The target is a bacterial protein of the MoaD/ThiS family, a group of small sulfur carriers with a ubiquitin-like fold. Its site spans the exposed face of a sheet, the neighboring loops and part of a helix.

Target sequence: MQVLVHIPGSLRQYCGGARLVHVECDDASTLACVFERLHADHPGVVERALDEQGKIRQHVNVFVDGESIRAGPKRGLETPLGAGAEVWILPAVSGGCR

Starting minibinder, 89 residues: NNISAHERYYKELLAAIRQGKPGIKERAREAFRDLREVGYTREELLDIADFWRHAILHHRRLHDTSGYERNIEALLEALAEIKRELRAE

Folding the sequences together gives this model.
Amino acid sequence: MQVLVHIPGSLRQYCGGARLVHVECDDASTLACVFERLHADHPGVVERALDEQGKIRQHVNVFVDGESIRAGPKRGLETPLGAGAEVWILPAVSGGCR
Amino acid sequence: NNISAHERYYKELLAAIRQGKPGIKERAREAFRDLREVGYTREELLDIADFWRHAILHHRRLHDTSGYERNIEALLEALAEIKRELRAE
């Protein structure tokens, strides 16, 4: 299945200026597959979205179809993906919600 | 669980939309002024506007929005206007 990944402005330099990256994953894949494929093609993006332990960095939010995976129902990178899923990587500003 | 400022403002605005509250464009503009004050840059605000558009369209696909379609369209119009203003800076 094809997954569309929306890249924030601050990371676009690490994927050739692209705002959108298409990622091919097997059916019944999770968000982990998306980050694996993204890392293979655009390592600079993933290295700035995930830490060295593979966790979402504190100043980064990831959304699947409008739903945050960072603080949600304990799915994280195991979040399952449906056909036509859209992943958004956005900065998290600490002053507004903490 | 922590949520980002833009996510909190979106949820508050969506609640107003669903309740049929007036002034959705003004509420959206106020939210984006507040987001700038908390530290989002111009480029980040452009990305956030695109994300809010995606989120409200996704909401419209999943729910019966017939009771507040005018408010959804007001938000979509406001987001387009906000993006144009940000790009003109």

The target's strands present the hydrophobic side chains of F63, W88, L90 and P91. Around them lie N61, the acidic D65 and E86, the helical residues G9 and R12, and a tail running from A92 to R98. The starting binder meets this surface mainly with its third helix, assisted by its first helix and nearby loops. All structures here are computed, and every binding outcome is a prediction drawn from them rather than a measurement. Each design edits the incumbent, the best design so far.

The D47->G variant is set against the starting design, and its predicted binding is far weaker. On the binder's third helix, D47 forms a hydrogen bond to the backbone of target G9 and a salt bridge with R12. Glycine supplies neither and only grazes target W88 and L90. The binder shifts, and new contacts with target V93 do not compensate. D47 stays.

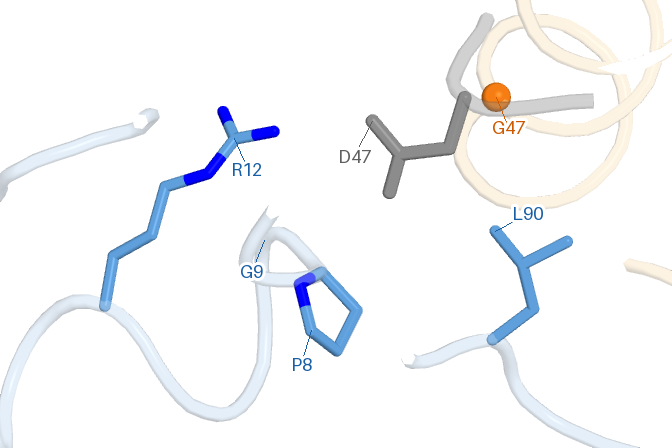
D47->G near target G9 and R12, with the old side chain in gray, the new residue in orange and target residues in blue. Only one of the repeated predictions is pictured each time, with dashes for its possible hydrogen bonds; the text goes by what most predictions agree on, which may be fewer bonds.

With F51->Q installed, the binder is predicted to be about equivalent. F51, one turn along the helix, lies against target F63, G66, W88 and L90. Glutamine keeps all but G66, while binder A5 and H6 gain hydrogen bonds to the target, perhaps offsetting the loss of the ring. The incumbent keeps F51.

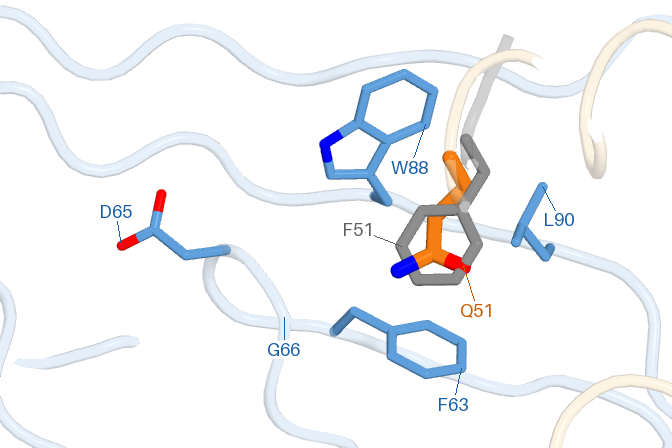
F51->Q among target F63, G66, W88 and L90.

The edit I3->Q leaves computed affinity roughly matched to the incumbent's. Neither residue makes a lasting target contact from this loop near the binder's amino terminus, and I3 is retained.

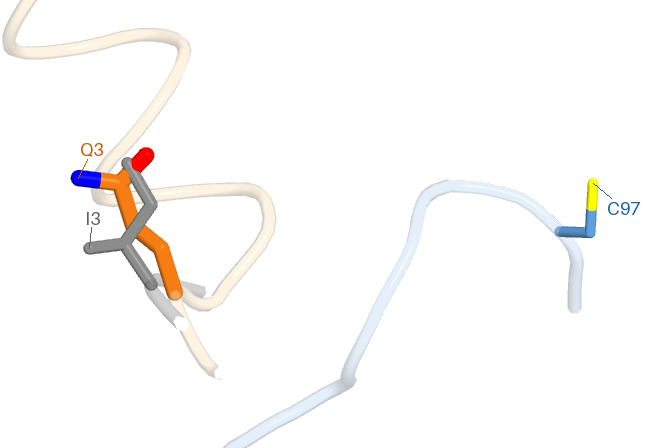
I3->Q, shown with target C97.

The next design, H54->Y, is a large predicted improvement on the incumbent. Histidine on the third helix rests against target E86 and W88; tyrosine keeps both and also reaches D65. Hydrogen bonds appear from binder A5 to target V93 and from binder E7 to target N61, and binder Y40 meets target P91. The longer aromatic side chain may seat the whole binder better. This design becomes the incumbent.

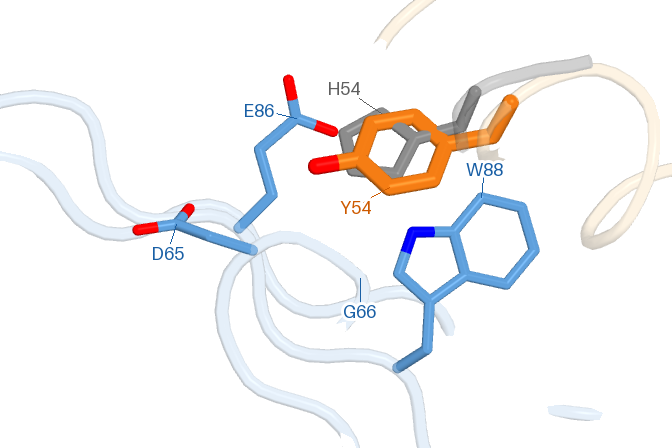
H54->Y beside target D65, E86 and W88.

Once E44->D is added, the binder is predicted to bind more tightly. Both acids touch target P91 from the third helix, and binder V38 now contacts target V93. A side chain shorter by one methylene may allow a closer approach, although the local contact does not show why. D44 is carried forward with Y54.

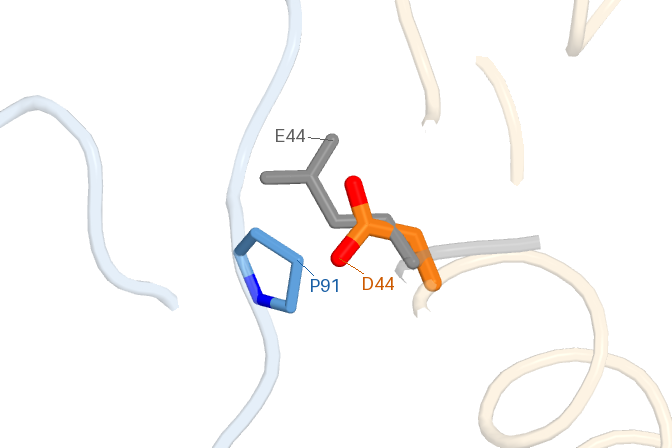
E44->D next to target P91.

Set against this new incumbent, F51->W is inferior in modeled binding. Tryptophan retains target F63, W88 and L90 but loses G66, while binder Y9 gains contact with target G96. Glutamine also loses G66 without a penalty, so the bulk of the indole is the likelier difficulty. F51 remains.

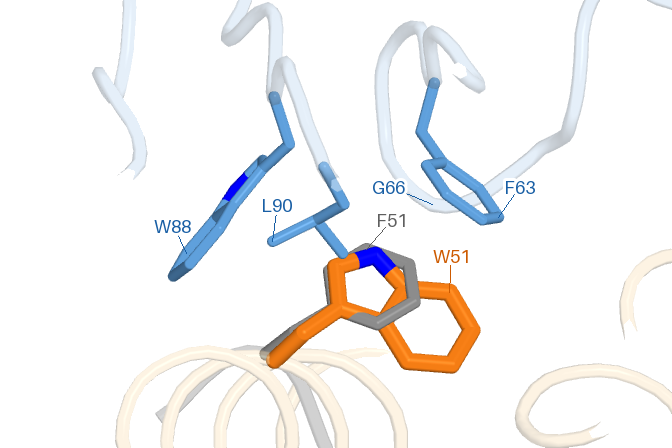
F51->W with target F63, G66, W88 and L90.

With D47->Y installed, the design is expected to be a far poorer binder. Tyrosine lies along target H6, I7, P8, W88, I89 and L90 and hydrogen-bonds to the backbone of target H6 and I89, but it gives up the links to G9 and R12. Broad contact apparently cannot replace those specific polar interactions, and the edit is dropped.

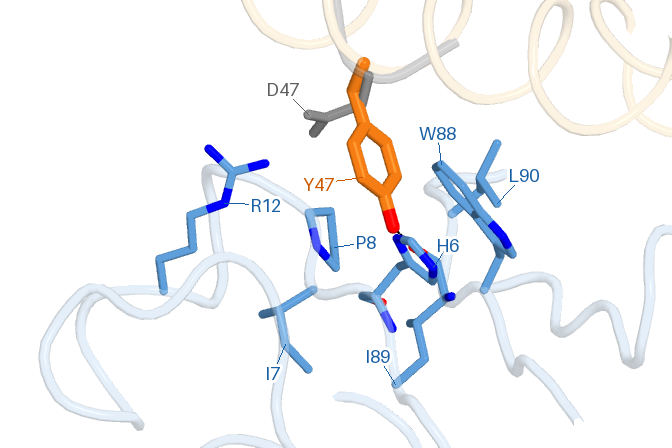
D47->Y amid target H6, P8, R12, W88 and I89.

The edit D47->N sharply decreases predicted affinity. Asparagine has nearly the shape of aspartate but no charge. It touches target P8 and hydrogen-bonds to R12, yet both the salt bridge and the bond to G9 are gone, suggesting that shape alone is insufficient. The incumbent stands.

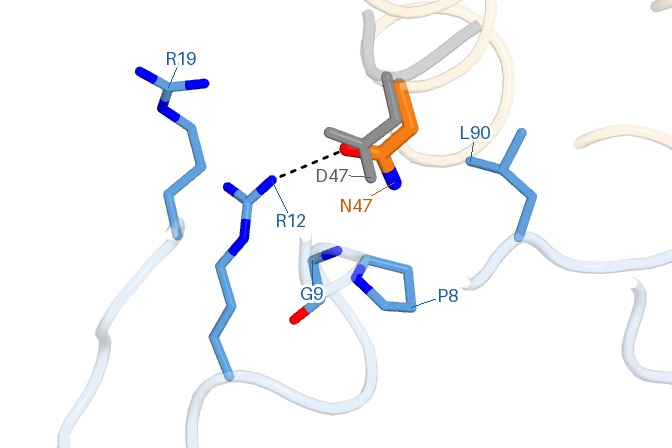
D47->N near target P8, G9 and R12.

The Y54->D design is a large predicted regression. Aspartate still touches target W88, but it loses D65 and brings a negative charge close to E86. The hydrogen bond from binder E7 to target N61 also disappears. Repulsion and the loss of aromatic surface probably both contribute, and Y54 is kept.

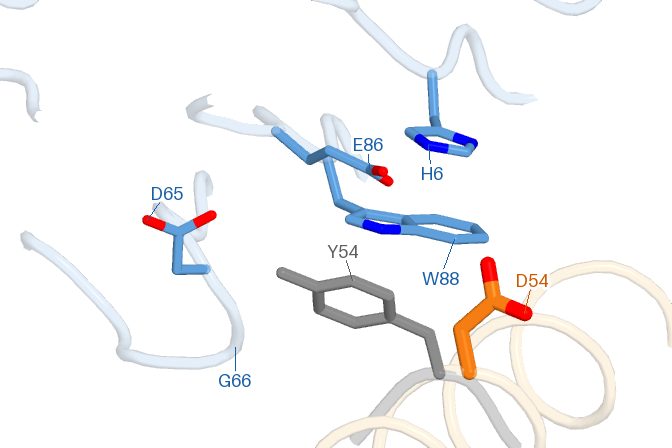
Y54->D beside target D65, E86 and W88.

Once D34->Y is made, the modeled binder holds the target about as before. On the second helix, a salt bridge with target R98 gives way to tyrosine lying against the same arginine. The two interactions seem interchangeable here, and D34 stays.

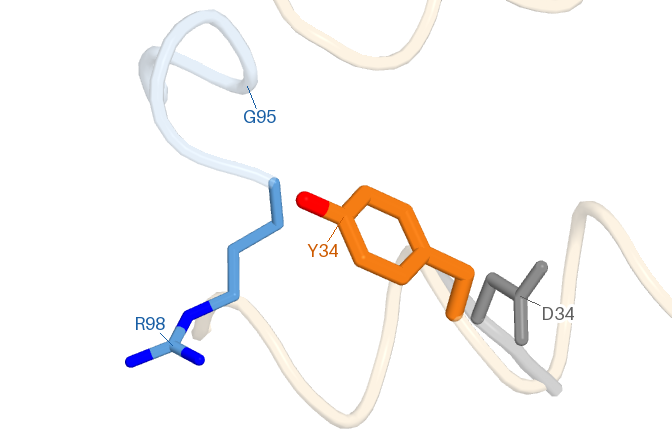
D34->Y with target G95 and R98.

The Y54->R variant is compared with the incumbent, and its predicted binding is far inferior. Arginine forms a salt bridge with target E86 and still meets W88, but contact with D65 is lost, and binder E43 leaves target G9. Since either charge fares badly at position 54, the fit of a neutral ring seems to matter more than charge pairing. The edit is set aside.

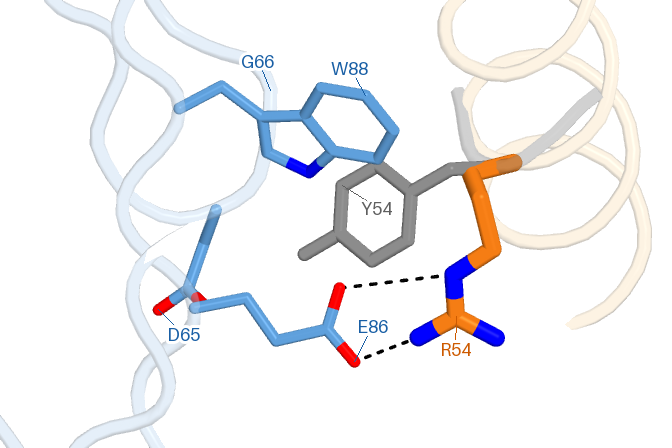
Y54->R near target D65, E86 and W88.

With Y40->E in place, the design is predicted to be a much weaker binder. From the loop before the third helix, Y40 covers target P91 and V93 and hydrogen-bonds to the V93 backbone. Glutamate keeps only the packing against V93, and binder E7 loses its bond to target N61. A carboxylate is presumably ill suited to this nonpolar patch, and new contacts from binder I3 and D47 do not rescue it. Y40 is retained.

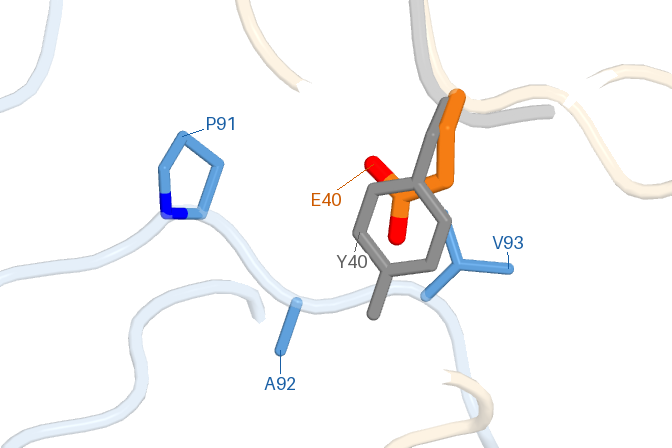
Y40->E alongside target P91, A92 and V93.

The edit F51->G greatly lowers computed affinity. No reliable bound arrangement emerges, so new contacts cannot be described. Removing the side chain probably leaves target F63, W88 and L90 uncovered, and glycine may also destabilize the helix. The incumbent is unchanged.

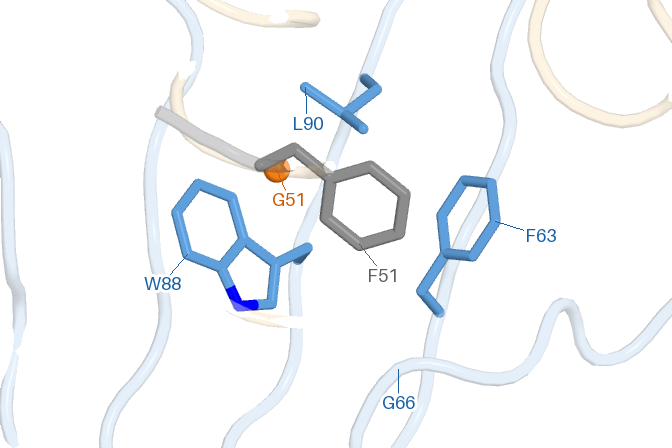
F51->G, shown with target F63, G66, W88 and L90.

The D47->E design marks a steep predicted decline from the incumbent. Glutamate preserves the salt bridge with target R12 and touches P8, but it loses the hydrogen bond to G9, and binder E43 also parts from that glycine. Every replacement tried for D47 lacks this backbone bond, which suggests that reach matters along with charge. Aspartate stays.

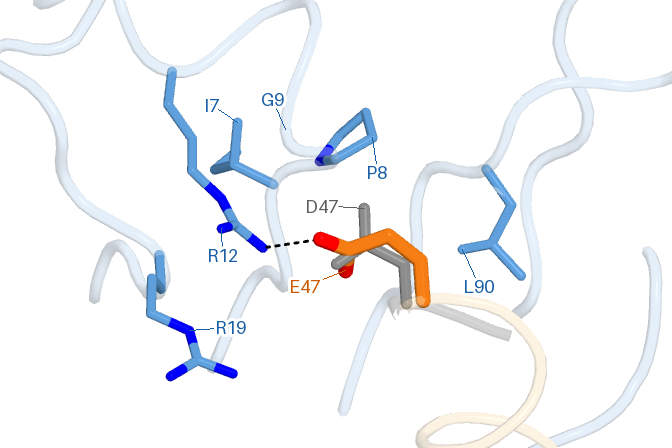
D47->E beside target P8, G9 and R12.

Once E7->K is introduced, the binder is expected to bind more loosely. On the first helix, both residues lie against target F63, but lysine exchanges the hydrogen bond to N61 for one to the G66 backbone. The link to N61 may be the more useful, and E7 is kept.

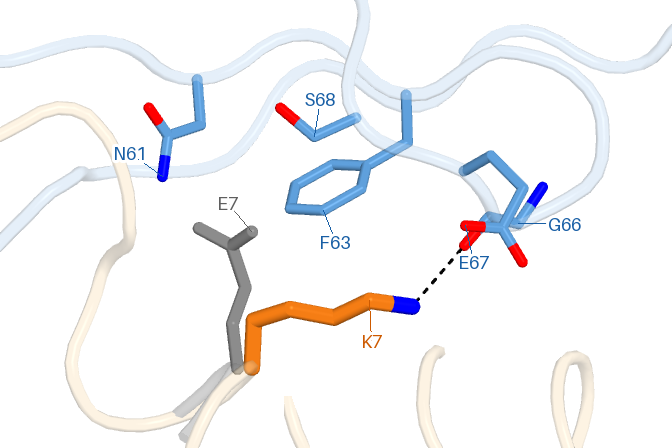
E7->K among target N61, F63 and G66.

Set against the incumbent, G23->N is essentially indistinguishable in predicted binding. This binder loop lies away from the interface, where neither residue holds a target contact. The edit is not carried forward.

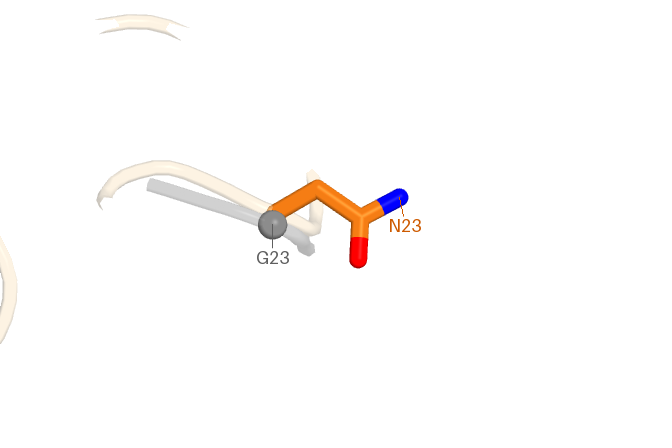
G23->N, with no target residue near enough to be drawn.

The best design overall combines H54->Y and E44->D, and it is predicted to bind far better than the start, through a confidently modeled interface.

Final sequence: NNISAHERYYKELLAAIRQGKPGIKERAREAFRDLREVGYTREDLLDIADFWRYAILHHRRLHDTSGYERNIEALLEALAEIKRELRAE

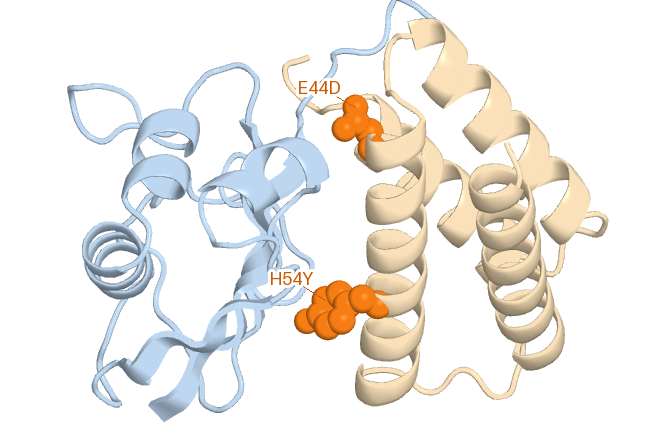
The final complex, with the target in pale blue, the binder in pale orange and the side chains of binder D44 and Y54 as orange spheres.

The predictions favor a binder that lays a helix across the target's sheet and fixes it with a short acid, D47, able to reach both the backbone of target G9 and the charge of R12. Binder position 51 needs a moderately large side chain over target F63, W88 and L90: phenylalanine serves, as does glutamine in the starting design, whereas tryptophan fares worse and glycine far worse. Tyrosine is preferred at position 54, against target D65, E86 and W88, and at position 40, against target P91 and V93. Aspartate is favored over glutamate at 44, and glutamate over lysine at 7, while positions 3, 23 and 34 tolerate the edits tried.

The changes to avoid are charged residues in place of either interface tyrosine, loss of the side chain at 51, and replacement of D47, even by its closest chemical relatives.